# Side-chain edits in a minibinder against a bacterial HEPN domain protein

The binder covers a patch of the target, a bacterial Apea-like HEPN domain-containing protein, where helices meet neighbouring loops. Aromatic and aliphatic side chains make up much of this surface, with polar and charged ones among them. The binder is a 76-residue miniprotein that meets the patch mainly through two helices.

Target sequence: MSEKQWLENNRYYPTIEEKKLKSIFYFSLIWNIFEKECCQKNASIGNHPKKLAEKINSIIDSNLLNEIFQYFKNRYIENGDANDIFNRFDFGREPASTTYKNFVKDRLLKEETTNQEKLQSLLYIAFRLRNNLFHGIKNVEELYKQNKNFKQINSLLMAIIEQKSYCR

Starting binder sequence: SLKERLRAAWERTILLLLIIALYRPARDGDPDANAPNVMSRADYARVMREYRASADRVLALLREAGGAVTLDDVDD

Computed backbone of the complex, before any changes:
């Protein structure tokens, strides 16, 4: 029995099923590329979601945007209103945080949204999921639940990185 | 070897990410400052810097490999 296994078996080191976290692990690399190539090495929720959505919404695959947007709509909207998952989604305590969260909520509730609105909303979600990963998740089981969200975000970010020449 | 260097950097990146996600920095006047999942602000900031450096190293190694070695080759 390895030292790691002994520590895990005796509750001194948490048992982690790494295969349940692969998208979160890949996100660690994809975000670094996105920030460097598309956000001038300094990603900002007050700047890049809006700016990128304005610049590239017409050249990102609309079917991909629709699929990812529908995924988060299904996660956050129930019976025509935001559910508990969305209401507890932490956007931070700054005054501008309410503006970003309301932007996302309003577009998820809307029947017809433009590609620009979808992309901006999804980028707000991505920035907050990234921030909460680093400051808000303190439980392995909650971390496992996030992996599907990061799979969707990775698909979005990879598509944006492919258009990096238009993001500079 | 390039594969061994990539594996080590990738495993380190994963470990540092897990520490960042599962630990929190201590707060001013923290009643739980001695809890096992709490570390000093200085240590948390150091782990964050090491994480970013390690992730950058993985990307540099993947670029050097040019497709000859991938994360699928080391991700078990």
């Amino acid at each position: 029995m390895s030292e790691k296994q002994w520590l895990e078996n005796n509750r001194y080191y948490p048992t982690i099923e790494e295969k349940k976290l692969k998208s979160i692990f890949y996100f660690s690399l994809i975000w670094n590329i996105f920030e460097k190539e598309c956000c001038q090495k300094n990603a900002s929720i007050g700047n890049h979601p809006k700016k990128l959505a304005e610049k590239i919404n017409s050249i990102i695959d609309s079917n991909l945007l629709n699929e990812i947007f529908q995924y988060f709509k299904n996660r956050y909207i129930e019976n025509g209103d935001a559910n508990d998952i969305f209401n507890r989604f932490d956007f931070g305590r700054e005054p501008a945080s309410t503006t970003y969260k309301n932007f996302v909520k309003d577009r998820l509730l809307k029947e017809e949204t433009t590609n620009q609105e979808k992309l901006q909303s999804l980028l707000y979600i991505a920035f907050r999921l990234r921030n909460n990963l680093f400051h808000g998740i303190k439980n392995v089981e909650e971390l496992y639940k996030q992996n599907k969200n990061f799979k969707q975000i990775n698909s979005l970010l990879m598509a944006i990185i492919e258009q990096k020449s238009y993001c500079r | 070897s390039l594969k061994e260097r990539l594996r080590a950097a990738w495993e380190r990146t994963i470990l540092l990410l897990l520490i960042i996600a599962l630990y929190r920095p201590a707060r001013d006047g923290d009643p739980d400052a001695n809890a096992p999942n709490v570390m000093s602000r200085a240590d948390y900031a150091r782990v964050m810097r090491e994480y970013r450096a390690s992730a950058d190293r993985v990307l540099a190694l993947l670029r050097e490999a040019g497709g000859a070695v991938t994360l699928d080759d080391v991700d078990d």

All structures and effects on binding described here are computed, and none has been measured. Each variant is made from the best design so far and compared with it, and edits always refer to binder positions.

1. Ile14, in the binder's first helix, rests against the target's Phe25. What happens when I14K puts a positive charge there? The variant scores above the starting design, and the edit is carried forward. Lys14 keeps the Phe25 contact and adds a salt bridge to the target's Glu18, while the binder's Asp75 loses its links to target residues Lys22 and Tyr26. A position beside both an aromatic ring and an acid probably suits a side chain that combines a packing surface with a polar group.

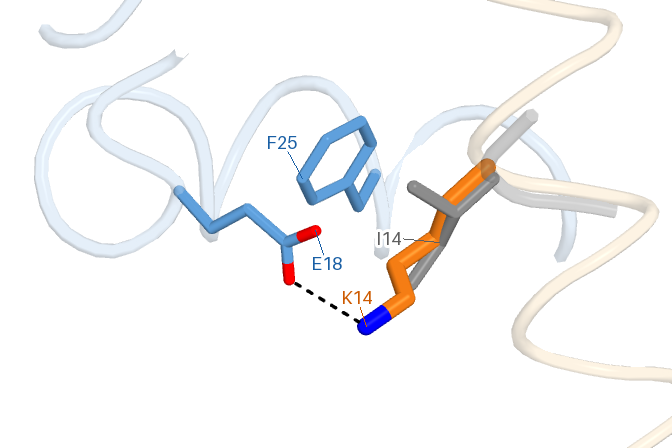
I14K is shown with the old side chain in gray, the new one in orange, and target residues Glu18 and Phe25 in blue. These views use one predicted model apiece and draw its polar contacts as dashes; a bond that most other predictions lack is treated as absent in the text.

2. Further along the first helix, Leu17 contacts the target's Ile24, Phe25 and Phe134, and Ile20 also meets Phe134. How does the design fare when L17V + I20G shrinks both? It scores above the best design so far, and both edits are kept. Val17 retains only the Phe25 contact, and Gly20 just grazes the target's Leu133 and Phe134. These reduced contacts do not explain the gain. Less bulk may let the helix settle more comfortably, but neither edit can be credited separately.

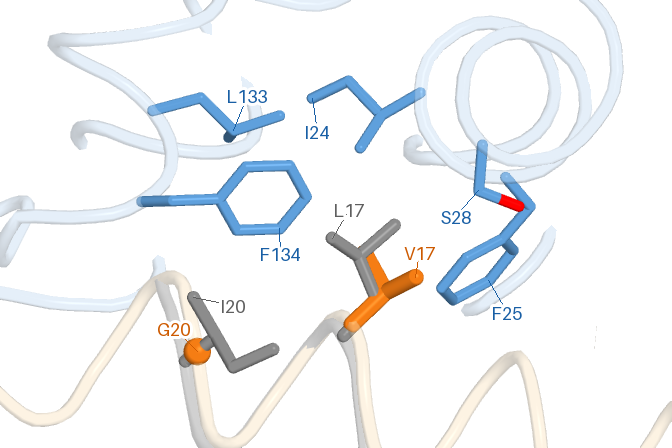
L17V + I20G is shown with target residues Ile24, Phe25, Ser28, Leu133 and Phe134.

3. In the binder's second helix, Met48 lies against the target's Phe134, while Ala55 only brushes Ser28, Leu29 and Asn32. What comes of placing aromatic rings at both positions with M48Y + A55W? The result scores far below the best design so far. Tyr48 keeps the Phe134 contact and hydrogen-bonds to the target's Arg130, and Trp55 presses against Ser28 and Asn32, so the contacts offer no obvious cause. Tryptophan may be too large for a spot so near the target helix, although Tyr48 could also be responsible.

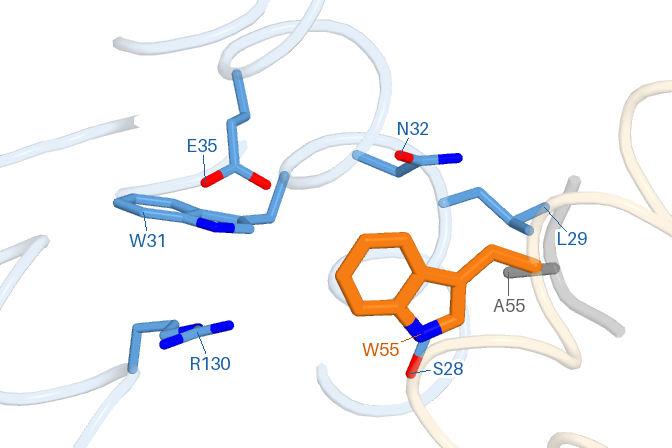
A55W is shown with target residues Ser28, Leu29, Trp31, Asn32, Glu35 and Arg130.

4. On the first helix, Leu18 touches the target's Phe25, and Ala21 sits against its Leu133 and Leu143. Does L18V + A21N, shortening one and making the other polar, change the prediction? The variant scores about level with the best design so far and is not kept. Val18 still reaches Phe25, while Asn21 stays against Leu143 and hydrogen-bonds to the target backbone at Leu133 and Gly136. The binder's Tyr44 loses its hydrogen bond to the backbone of the target's Phe134, so gains and losses may cancel.

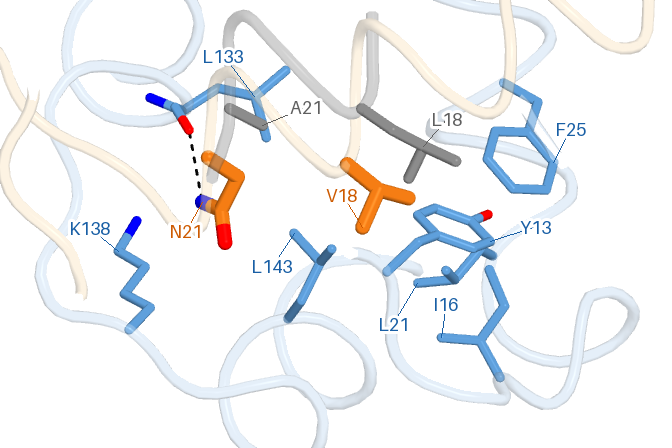
L18V + A21N is shown with target residues including Ile16, Phe25, Leu133 and Leu143.

5. Asp56, in the second helix, hydrogen-bonds to the target's Asn32. What follows when D56A removes its carboxylate? The design scores much as before, and Asp56 stays. Ala56 makes only glancing contact with Asn32, which the binder's Leu59 now touches. The hydrogen bond appears to be worth little, perhaps because water can satisfy the same groups.

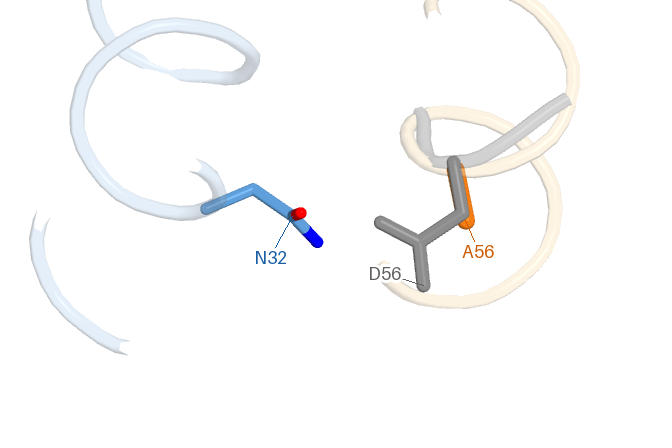
D56A is shown beside the target's Asn32.

6. The binder's Gly20 lies at the edge of contact with the target's Leu133 and Phe134, and Arg52 in the second helix sits near the like charge of the target's Arg130. Where does G20Q + R52Y place the design? It scores about even with the best design so far, so neither edit is kept. Gln20 meets Phe134 and forms a backbone hydrogen bond with the target's His135, while Tyr52 contacts Asn32 and hydrogen-bonds to Arg130. The binder's Met48 loses its Phe134 contact, which suggests that interactions around this loop are redistributed without net benefit.

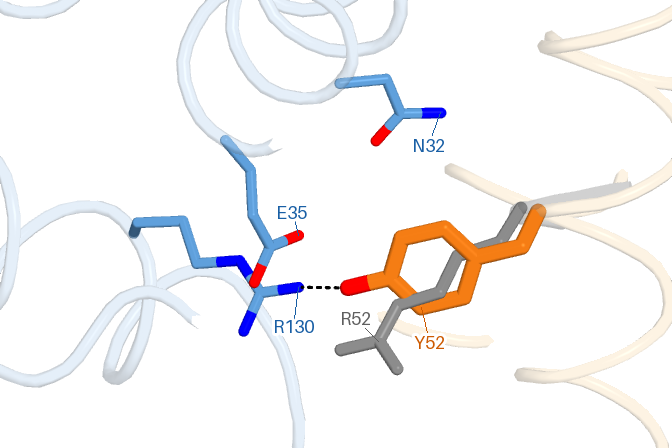
R52Y is shown with target residues Asn32, Glu35 and Arg130.

7. Trp10 in the first helix spans the target's Phe25, Tyr26 and Leu29, and the binder's Leu18 also touches Phe25. What is the effect of W10L + L18F, which removes one aromatic side chain and adds another two turns along? This variant scores far below the best design so far. Leu10 scarcely reaches Leu29, and the binder's Leu59 loses that residue too, while Phe18 contacts the target's Ile16 and Val140 in place of Phe25. Loss of the broad tryptophan ring is the likeliest cause, though the paired edit leaves this unproven.

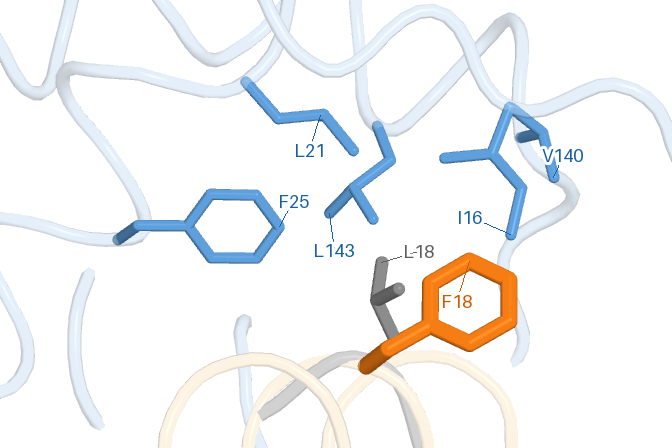
L18F is shown with target residues Ile16, Leu21, Phe25, Val140 and Leu143.

8. With no side chain, the binder's Gly20 only skims the target's Leu133 and Phe134. How does G20Y do on its own? It scores below the best design so far, and glycine remains. Tyr20 lies against Phe134, and the binder's Leu22 gains contact with the target's Val140 and Leu143, but Met48 on the second helix loses Phe134. The same loss occurs without penalty in variant 6, so the rigid bulk of the ring may be the greater problem.

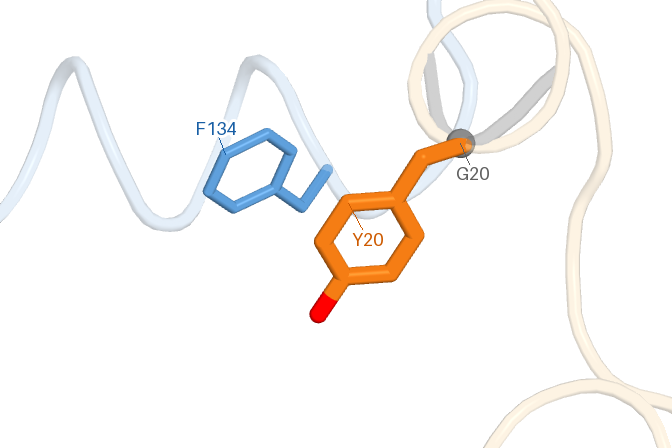
G20Y is shown beside the target's Phe134.

9. The binder's Arg52 holds a positive charge near the target's Arg130. Does it matter if R52N makes this position neutral? The variant scores neither clearly above nor clearly below the best design so far, and it is set aside. Asn52 removes the pairing of like charges and hydrogen-bonds to the target's Asn32. The repulsion is probably mild, as it can be between flexible side chains with access to water.

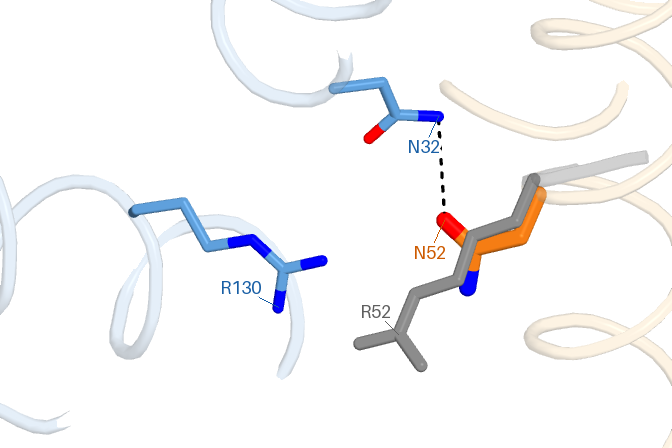
R52N is shown with target residues Asn32 and Arg130.

10. Tyr51, in the second helix, touches the target's Ser28 and Phe134 and hydrogen-bonds to the Ser28 backbone. What does the larger ring of Y51W do? The two designs score about alike, so tyrosine stays. Trp51 contacts the same two residues and also hydrogen-bonds to Ser28. Either aromatic side chain, each with a hydrogen-bond donor, seems able to bridge the target's helix and loop.

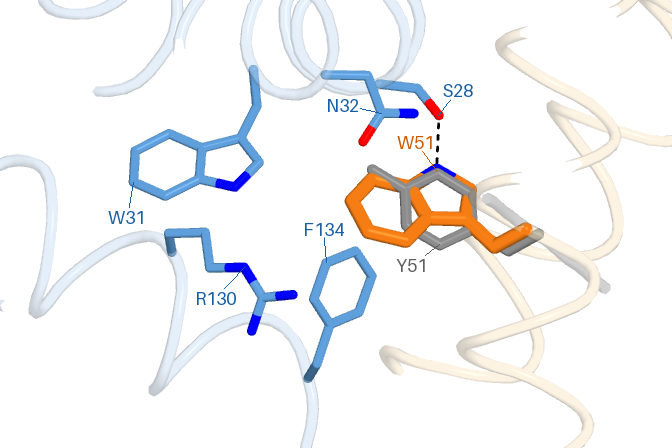
Y51W is shown with target residues Ser28, Trp31, Asn32, Arg130 and Phe134.

11. The binder's Arg52 is close to the target's Arg130, and its Asp56 hydrogen-bonds to the target's Asn32. How does the design respond when R52K + D56R makes this stretch more positive? It scores roughly the same, and the edits are dropped. Lys52 remains near Arg130, Arg56 hardly meets Asn32, and the binder's Leu59 picks up contact with Asn32. Tolerance of a charge reversal suggests that little depends on the charge at position 56.

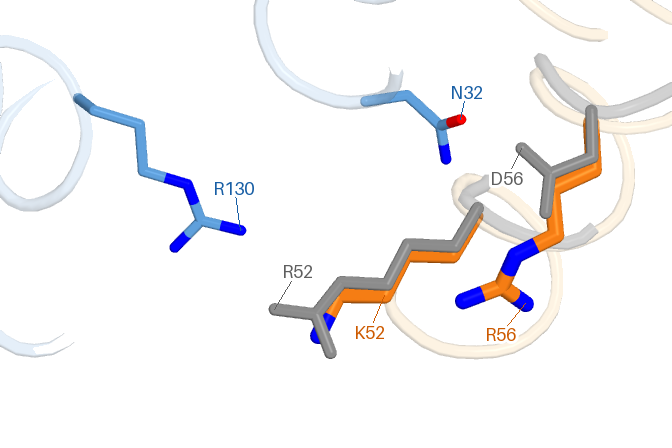
R52K + D56R is shown with target residues Asn32 and Arg130.

12. What about R52K alone, which exchanges the arginine near the target's Arg130 for another basic residue? This variant scores on a par with the best design so far and is not carried forward. Lys52 forms a salt bridge with the target's Glu35 while staying close to Arg130. With arginine, lysine, asparagine and tyrosine all appearing in comparable designs, position 52 seems to contribute little to predicted binding.

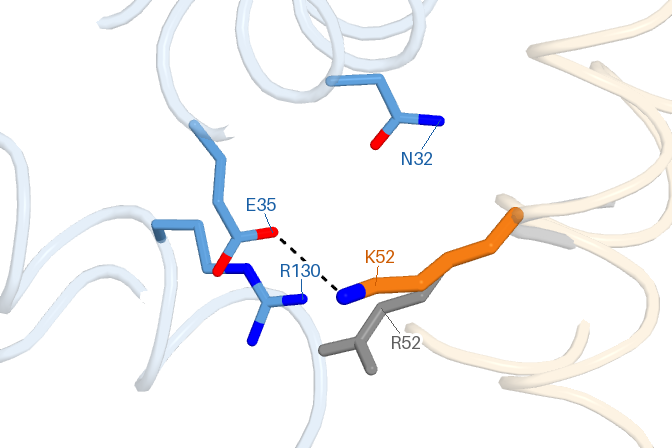
R52K is shown with target residues Asn32, Glu35 and Arg130.

13. The binder's Lys14 lies along the target's Phe25 and forms a salt bridge with Glu18. How does K14H compare? It scores about level, and lysine is retained. His14 keeps the Phe25 contact without the salt bridge, and the binder's acidic Glu11 and Asp75 are no longer close to Glu18. The salt bridge therefore seems dispensable when another polar side chain covers Phe25, although reduced repulsion may also compensate.

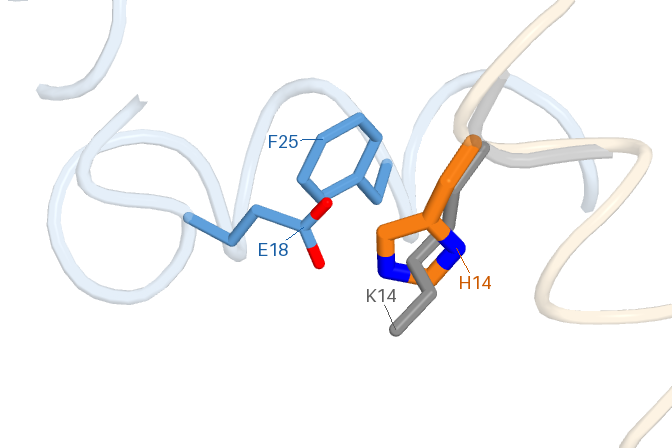
K14H is shown with target residues Glu18 and Phe25.

14. The binder's Lys14 engages the target's Glu18 and Phe25, while Asp56 on the other helix bonds to the target's Asn32. What results from K14L + D56S? The design scores far below the best so far. Leu14 touches Phe25 but has no polar group for Glu18, Ser56 only brushes Asn32, and the binder's Val17 loses its Phe25 contact. Because other replacements of Asp56 are tolerated, suspicion falls on Leu14. That would fit the poorer showing of isoleucine there, though neither edit is tested alone.

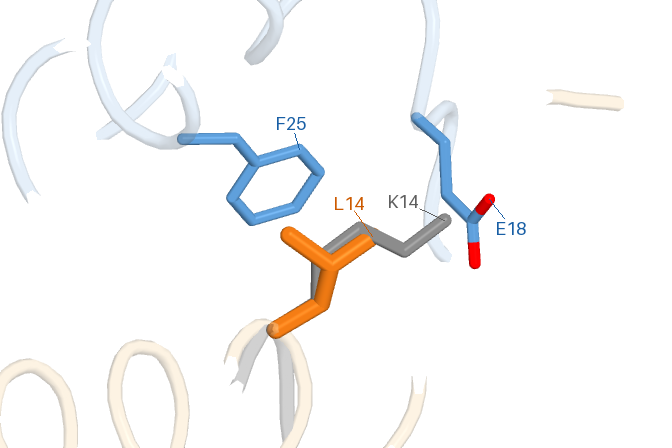
K14L is shown with target residues Glu18 and Phe25.

15. The binder's Gly20 grazes the target's Leu133 and Phe134, and Arg24, in the loop after the first helix, has no lasting contact with the target. Does G20L + R24Q shift the outcome? The variant scores much like the best design so far, which stays in place. Leu20 rests against Phe134, and Gln24 lightly touches the target's His135, Gly136 and Lys138. The binder's Leu22 gains the target's Val140 as its Ala21 loses Leu133. Position 20 apparently has room for some non-aromatic side chains, at least alongside a second edit.

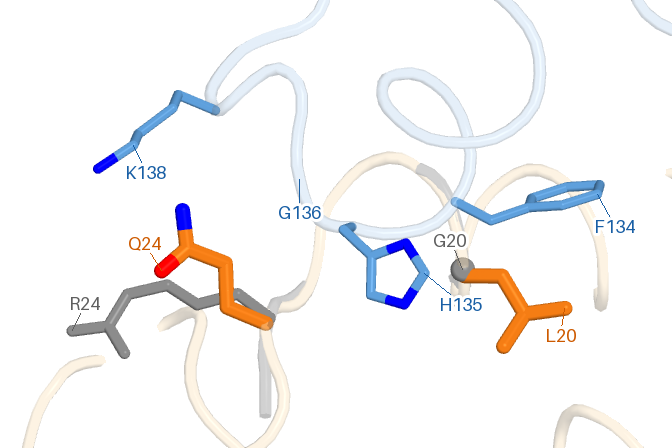
G20L + R24Q is shown with target residues Phe134, His135, Gly136 and Lys138.

16. The binder's Asp56 hydrogen-bonds to the target's Asn32. What happens when D56N keeps its shape but removes its charge? The design scores essentially the same, and the edit is not kept. Asn56 has only faint contact with Asn32, and the binder's Arg63 comes near the like charge of the target's Lys36. This again suggests that the hydrogen bond adds little.

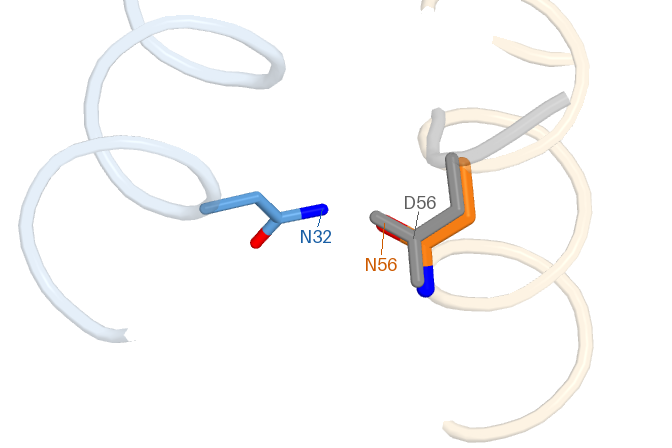
D56N is shown beside the target's Asn32.

17. Ala55 in the second helix is just within reach of the target's Ser28, Leu29 and Asn32, and its neighbour Asp56 bonds to Asn32. How does A55V + D56A fare? It scores above the best design so far, and both edits are carried forward. Val55 fits against all three target residues, Ala56 leaves the interface, and the binder's Leu59 and Tyr44 gain contact with the target's Asn32 and His135, respectively. Since D56A alone makes no clear difference in variant 5, valine probably supplies the gain by filling space that alanine leaves open.

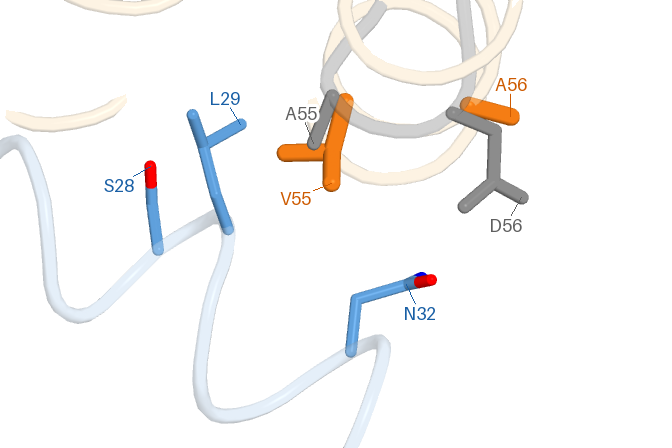
A55V + D56A is shown with target residues Ser28, Leu29 and Asn32.

18. Glu11 in the first helix sits near the target's Glu18, another acid, and Tyr44 in the second leans on the target's His135. What does E11R + Y44Q bring? It scores about even with the best design so far and is not adopted. Arg11 makes no persistent target contact, and Gln44 only skims the target's Phe134. The binder's Ala21 gains a backbone hydrogen bond with the target's Ile137, and its Leu22 reaches the target's Leu143. Either both edited positions matter little, or their effects offset each other.

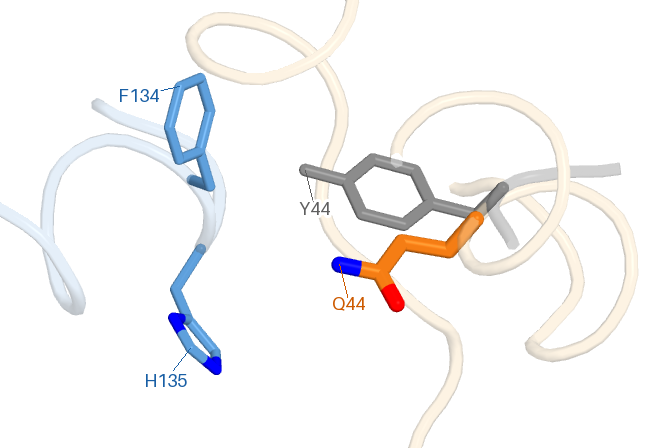
Y44Q is shown with target residues Phe134 and His135.

The best design overall is variant 17, which carries I14K + L17V + I20G + A55V + D56A. It scores far above the starting design, and its interface is predicted with confidence.

Final binder sequence: SLKERLRAAWERTKLLVLIGALYRPARDGDPDANAPNVMSRADYARVMREYRASVARVLALLREAGGAVTLDDVDD

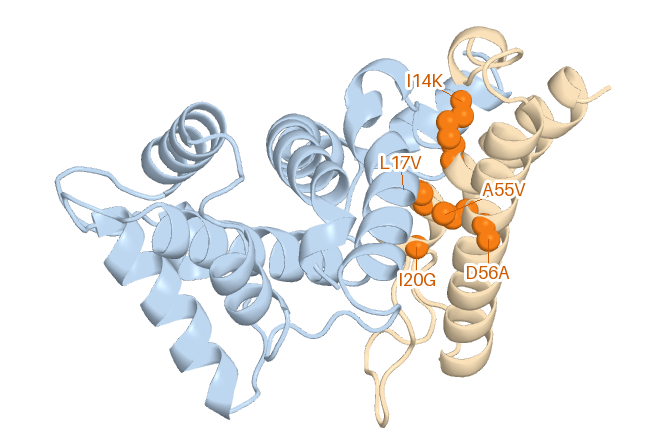
The whole final complex is shown with the target in pale blue, the binder in pale orange, and the side chains that differ from the start as orange spheres.

The predictions favor a binder that covers the target's Phe25, Tyr26 and Leu29 with closely fitted hydrophobic side chains. On the binder's first helix, this means a broad aromatic ring at position 10, with Val17 and Leu18 around Phe25. Position 14 does best with a polar side chain, lysine or histidine, that can lie on Phe25 beside the target's Glu18. On the second helix, the predictions favor a compact hydrophobic residue such as valine at 55, which joins Val58 and Leu59 against the target's Leu29. The binder's Met48 and a tyrosine or tryptophan at 51 cover the target's Phe134, and glycine at 20, paired with valine at 17, suits the space nearby.

The predictions disfavor tyrosine at binder position 20 and purely aliphatic residues at 14. On the weaker evidence of paired edits, they also warn against shrinking Trp10 while enlarging Leu18, and against combining large rings at 48 and 55. Adding or removing polar contacts at 52 and 56 generally leaves predicted binding unchanged, so on that helix a close fit against the target appears to matter more than extra hydrogen bonds or salt bridges.